Student: The target is a thioesterase domain-containing protein from Paenibacillus: MTNVNLFCFPYAGGSAMFYKKWPQVRGEITVYPVELAGRGSRASDPNYQTLSQAVDEACNYVELHNAGGPYALFGHSMGGLLAYETACRLVAAGYRGAEHLFLSSTRCPHEQKRSEPTSHLSDDAFIQKIMDYRGTPDEVFKNKELKEYVLPILRSDFSIIENHRYEMKQPIDCPLTILYSTNDTVNREDVEPWADKTIQDCEFVVYPGTHFYILNYMDEVYSKIVLKLANAGRLMQY

The starting nanobody, numbered sequentially along its chain, is: DVQLQASGGGSVQAGGSLRLSCVASQNLSDRYKRGWYRQVPGSQRERVALILEDYIKYAGSVEGRFTISRDNAKNSIYLQMNNLKPEDSAVYYCRANRVTPYWGQGTQVTVSS

How does it sit?

Tutor: The structures and effects here come from a prediction model, so real binding may differ. The binder's R31 and R98 form salt bridges with target D196, R47 and K57 with D173, and R95 with D201. Its CDR2 residues L50, L52 and Y55 gather around target I199, while K33 hydrogen-bonds to the backbone of A195 and V99 rests against E192 and F204. This is our first template.

Student: What's the likely effect of N97S/R98G?

Tutor: Likely a loss in binding. In the template's CDR3, N97 hydrogen-bonds to target D201 and R98 pairs with D196. The new design cannot be placed reliably, perhaps because the shorter residues reach neither aspartate.

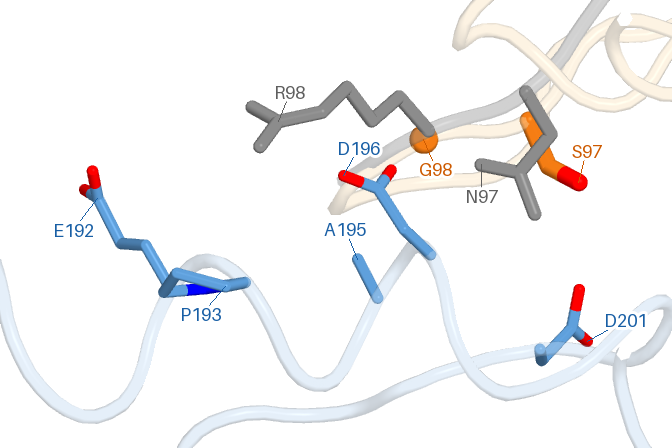
N97S/R98G near target D196 and D201, with old side chains gray, new ones orange and target residues blue. The close-ups each come from a single predicted structure, whose polar contacts are dashed; the description keeps to bonds found in a majority of the models.

Student: Would N97Y alone likely compromise the hold on the target?

Tutor: Unlikely; it would probably tighten. Position 97 trades its bond to target D201 for one to the backbone of I199, and packs against I199 and Q200. That added surface plausibly outweighs the binder's R31 losing some packing on D196. This becomes the template.

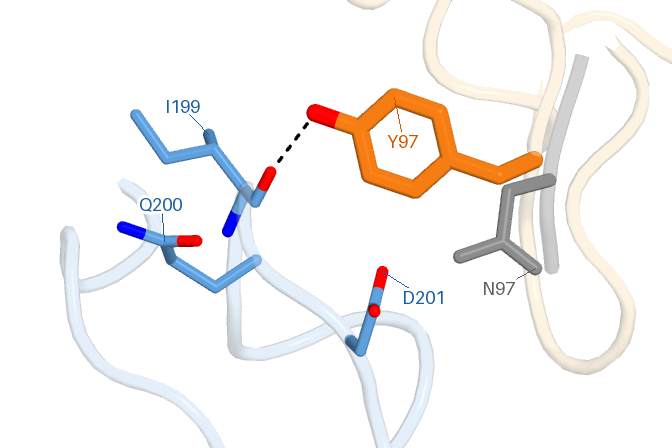
N97Y beside target I199, Q200 and D201.

Student: What happens to binding when the binder carries Y97I?

Tutor: It probably deteriorates, and the model finds no dependable arrangement. Isoleucine is hydrophobic, but lacks the ring and hydroxyl that presumably let tyrosine both pack and bond to the target's backbone.

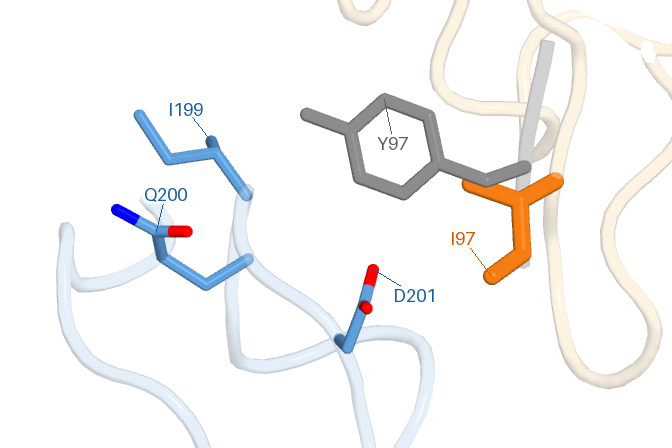
Y97I with target I199, Q200 and D201.

Student: Verdict on R31H/R95K?

Tutor: Predicted to be detrimental. K95 keeps the salt bridge to target D201, but in CDR1, the shorter, mostly neutral H31 only grazes D196. That lost bridge is the likelier cause, though the two mutations cannot be separated here.

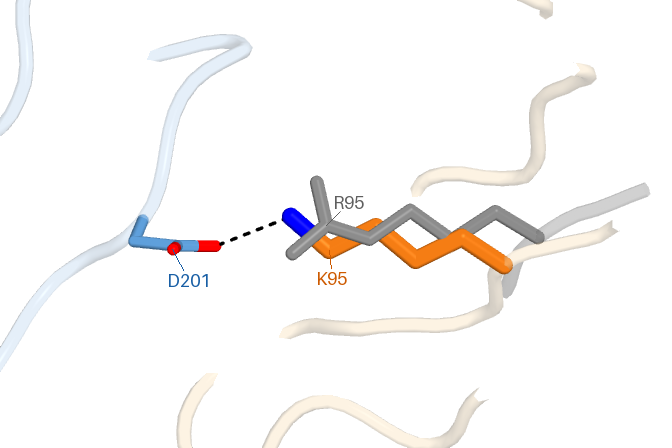
R95K next to target D201.

Student: What should we expect from R31E/L52R?

Tutor: Likely a large loss in binding, with no reliable placement. E31 would face target D196 with a like charge, and R52 would bring a charge where leucine lies against nonpolar P171. Either could be responsible.

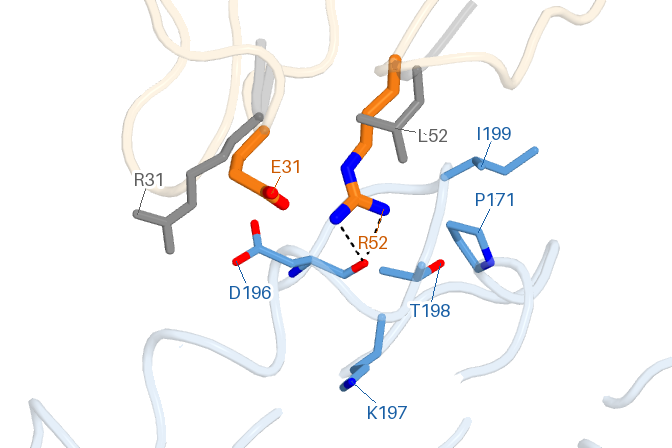
R31E/L52R among target P171, D196 and I199.

Student: Would R31Y likely weaken the hold?

Tutor: Yes, probably severely; the model cannot settle on a pose. Tyrosine cannot replace arginine's salt bridge to target D196, and as a lone mutation it suggests that the positive charge matters.

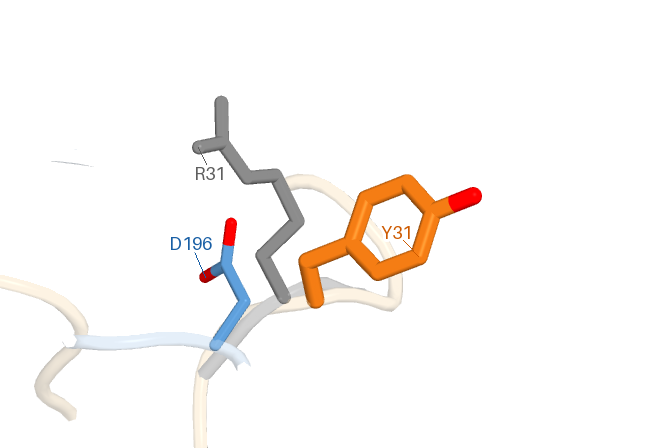
R31Y beside target D196.

Student: How does binding respond to Y55L/K57V?

Tutor: It probably improves, making this the template. In CDR2, L55 keeps only target P171 of the tyrosine's partners, dropping Q170 and I199. V57 gives up the D173 salt bridge and just brushes I199, and the binder's L52 eases off P171. Smaller nonpolar residues may suit this patch, but the contacts alone don't explain the gain.

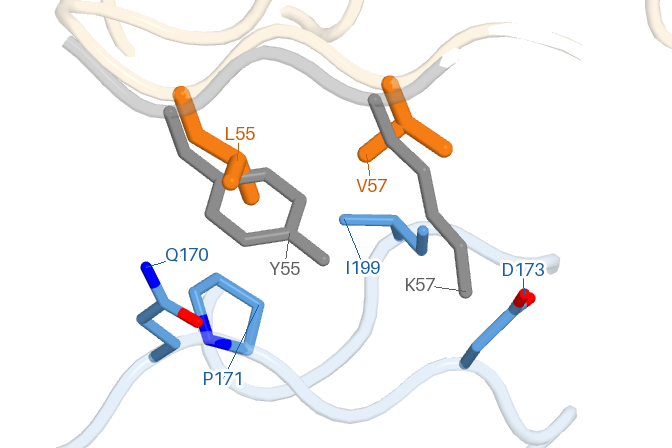
Y55L/K57V with target Q170, P171, D173 and I199.

Student: Your verdict on Y97R?

Tutor: Strongly detrimental, by prediction. Target D201 is nearby to attract an arginine, yet no convincing complex emerges. A flexible, charged chain seems a poor substitute for a ring lying against I199 and Q200.

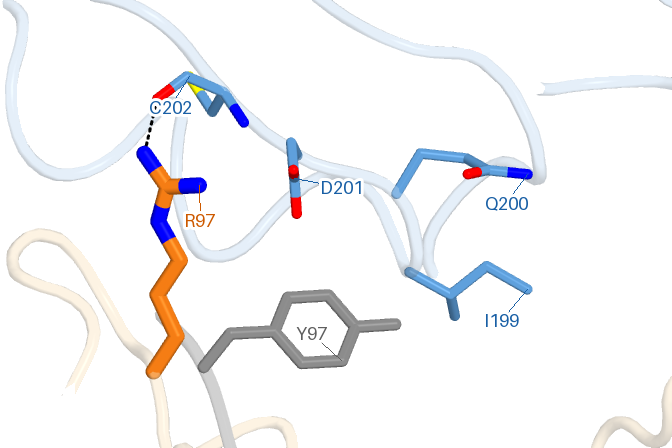
Y97R near target I199, Q200 and D201.

Student: What's the likely effect of K33N/V99K?

Tutor: Likely a steep drop in binding, with the pose left uncertain. In the template, CDR1's K33 bonds to the backbone of target A195 and T198 and packs on I199, which asparagine may be too short to do. In CDR3, lysine would put a charge against target F204, where valine packs. The blame could lie with either.

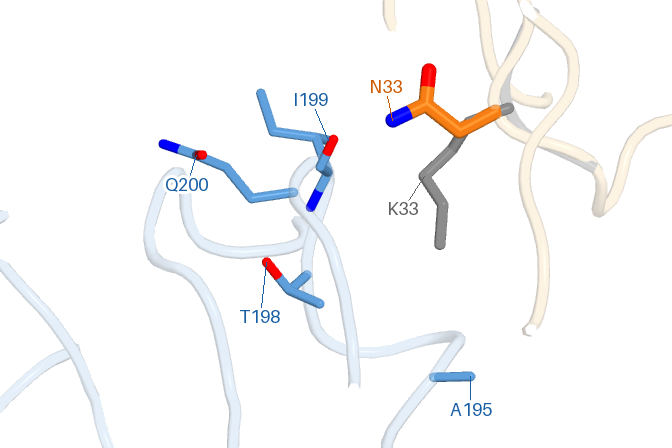
K33N laid onto the template's pose, near target A195, T198 and I199.

Student: Would L55T likely compromise the hold?

Tutor: Yes, likely by a wide margin, and the binder has no trustworthy placement. Leucine packs against the ring of target P171, and the shorter, more polar threonine may cover it poorly.

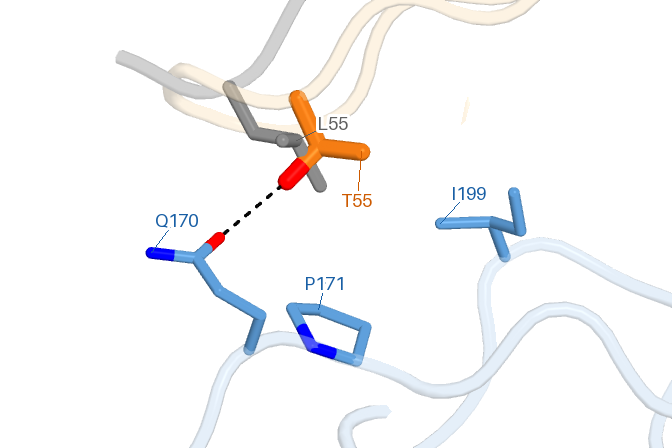
L55T beside target Q170, P171 and I199.

Student: What happens to binding with K33Y/R95N?

Tutor: It probably deteriorates sharply, with no clear pose. Both positive charges go: the lysine that bonds to the target's backbone at A195 and T198, and the arginine paired with D201. Their separate costs are unknown.

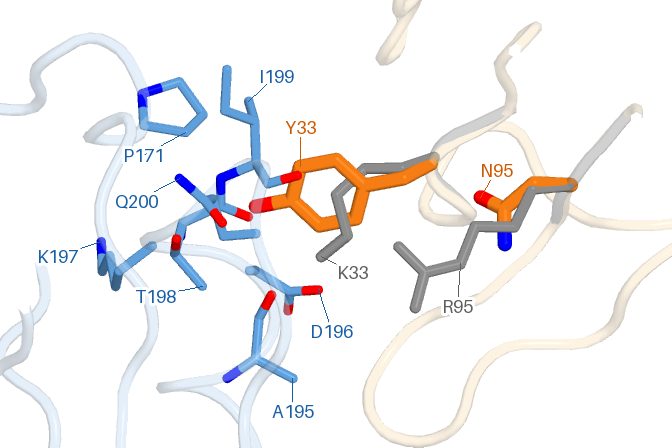
K33Y/R95N laid onto the template's pose, with target A195, T198 and I199 among the residues shown.

Student: Verdict on R95H alone?

Tutor: Expected to be very detrimental, again without a reliable pose. Histidine probably lacks the reach and charge to pair with target D201, something both arginine and lysine manage.

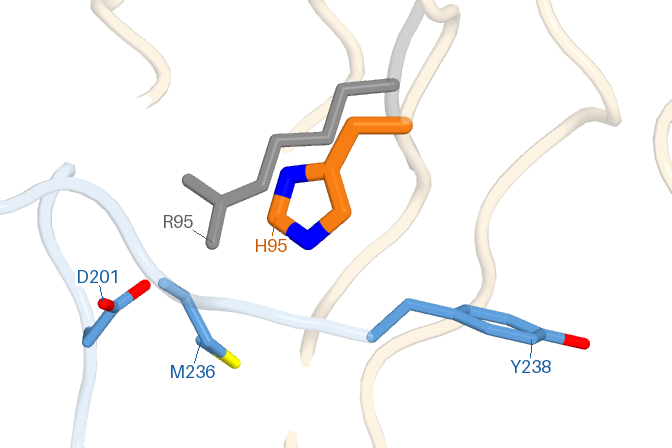
R95H near target D201, M236 and Y238.

Student: What is R31S/L55G likely to do?

Tutor: Likely reduce binding. S31 hardly reaches target D196, and G55 leaves P171 with no lasting contact in exchange. The binder's R47 and L52 gain packing on I199, apparently too little to compensate. The contacts don't explain why this fares less badly than L55T alone.

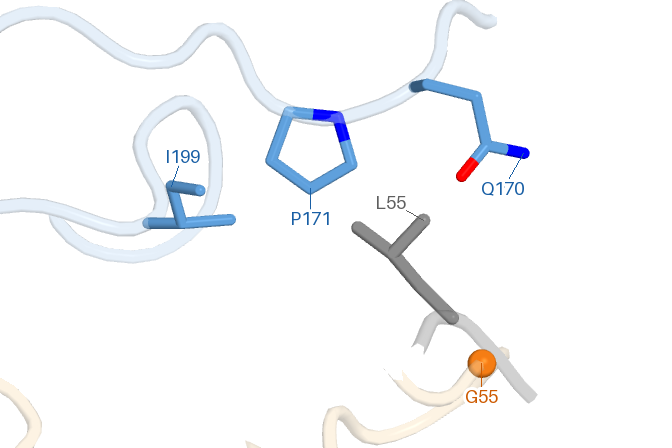
L55G with target Q170, P171 and I199.

Student: Would Y97Q/V99I likely loosen the hold?

Tutor: Yes, probably greatly, leaving the placement unresolved. Glutamine can hydrogen-bond but has no ring to lay against target I199 and Q200, while isoleucine adds bulk at F204. Losing tyrosine could be enough, given the other replacements there, so I99 can't be judged.

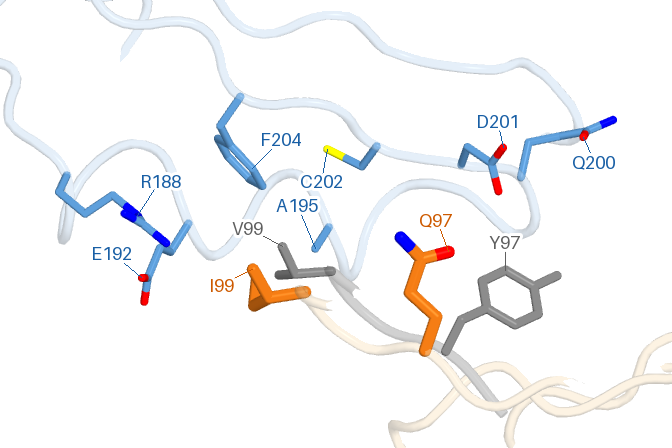
Y97Q/V99I near target Q200, D201 and F204.

Student: What happens to binding when the binder carries L50A/L52F?

Tutor: It probably improves greatly, and this becomes the template. L52 only skims target P171 and I199, whereas F52 packs against both, plus D196 and T198. A50 still touches I199 and may make room for the ring, though neither mutation appears alone. Elsewhere on the binder, K33 adds a bond to the backbone of Q200, E53 meets P171 and L55 reaches I199, while Y97 loses its packing on I199.

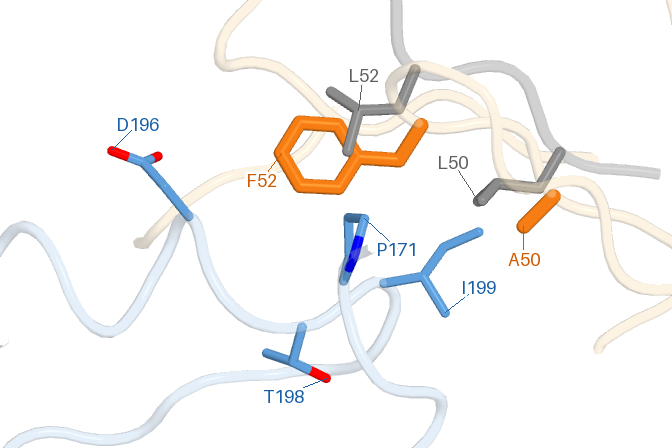
L50A/L52F among target P171, D196, T198 and I199.

Student: Verdict on V99T?

Tutor: Predicted to be neutral, so the template stays. Threonine has much the same shape as valine, keeps the packing on target F204 and adds contact with E192, to no evident benefit.

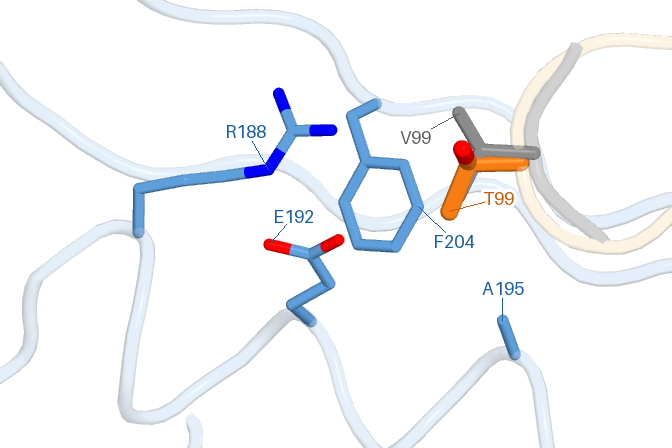
V99T beside target E192 and F204.

Student: And the likely effect of V99T/P101A?

Tutor: Likely no real change, so neither is kept. T99 again lies against target E192 and F204, and CDR3 position 101 makes no sustained contact as either proline or alanine.

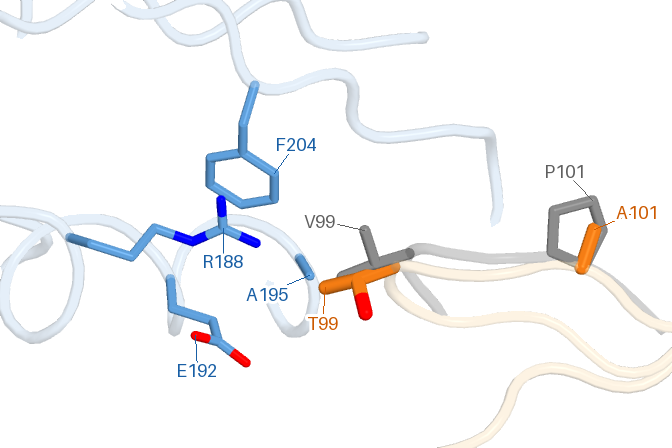
V99T/P101A, with target R188, E192, A195 and F204 shown.

Student: Which design comes out best overall?

Tutor: The one carrying L50A/L52F/Y55L/K57V/N97Y, which has a confidently modelled interface and is predicted to bind far better than the start: DVQLQASGGGSVQAGGSLRLSCVASQNLSDRYKRGWYRQVPGSQRERVAAIFEDLIVYAGSVEGRFTISRDNAKNSIYLQMNNLKPEDSAVYYCRAYRVTPYWGQGTQVTVSS

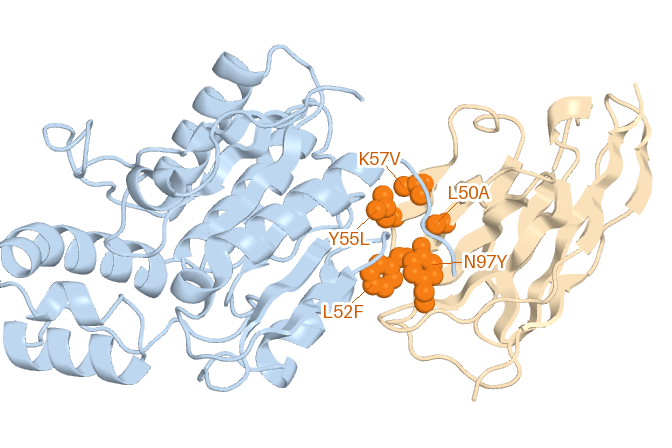
The final complex, with the target pale blue, the binder pale orange and side chains that differ from the start as orange spheres.

Student: So what does this target want from a binder?

Tutor: The predictions favor nonpolar cover over target P171 and I199, supplied by the binder's F52 and L55 with the smaller A50 and V57 alongside. They also favor tyrosine at binder position 97, bonding to the backbone of I199 and packing on Q200.

Around that patch, they favor long, positive side chains, above all R31 facing target D196 and R95 facing D201. The binder's R47 pairs with D173, R98 with E192 and D196, and K33 bonds to the target's backbone, though none of these three is changed alone. Against target F204, valine or threonine at binder position 99 looks equally suitable.

They argue against removing the charge at binder position 31 or 95, replacing Y97, or shrinking L55 to threonine or glycine. New charges at 52 or 99 look risky too, but appear only alongside other mutations. Not every salt bridge seems essential, since the one from K57 disappears in a design predicted to bind better.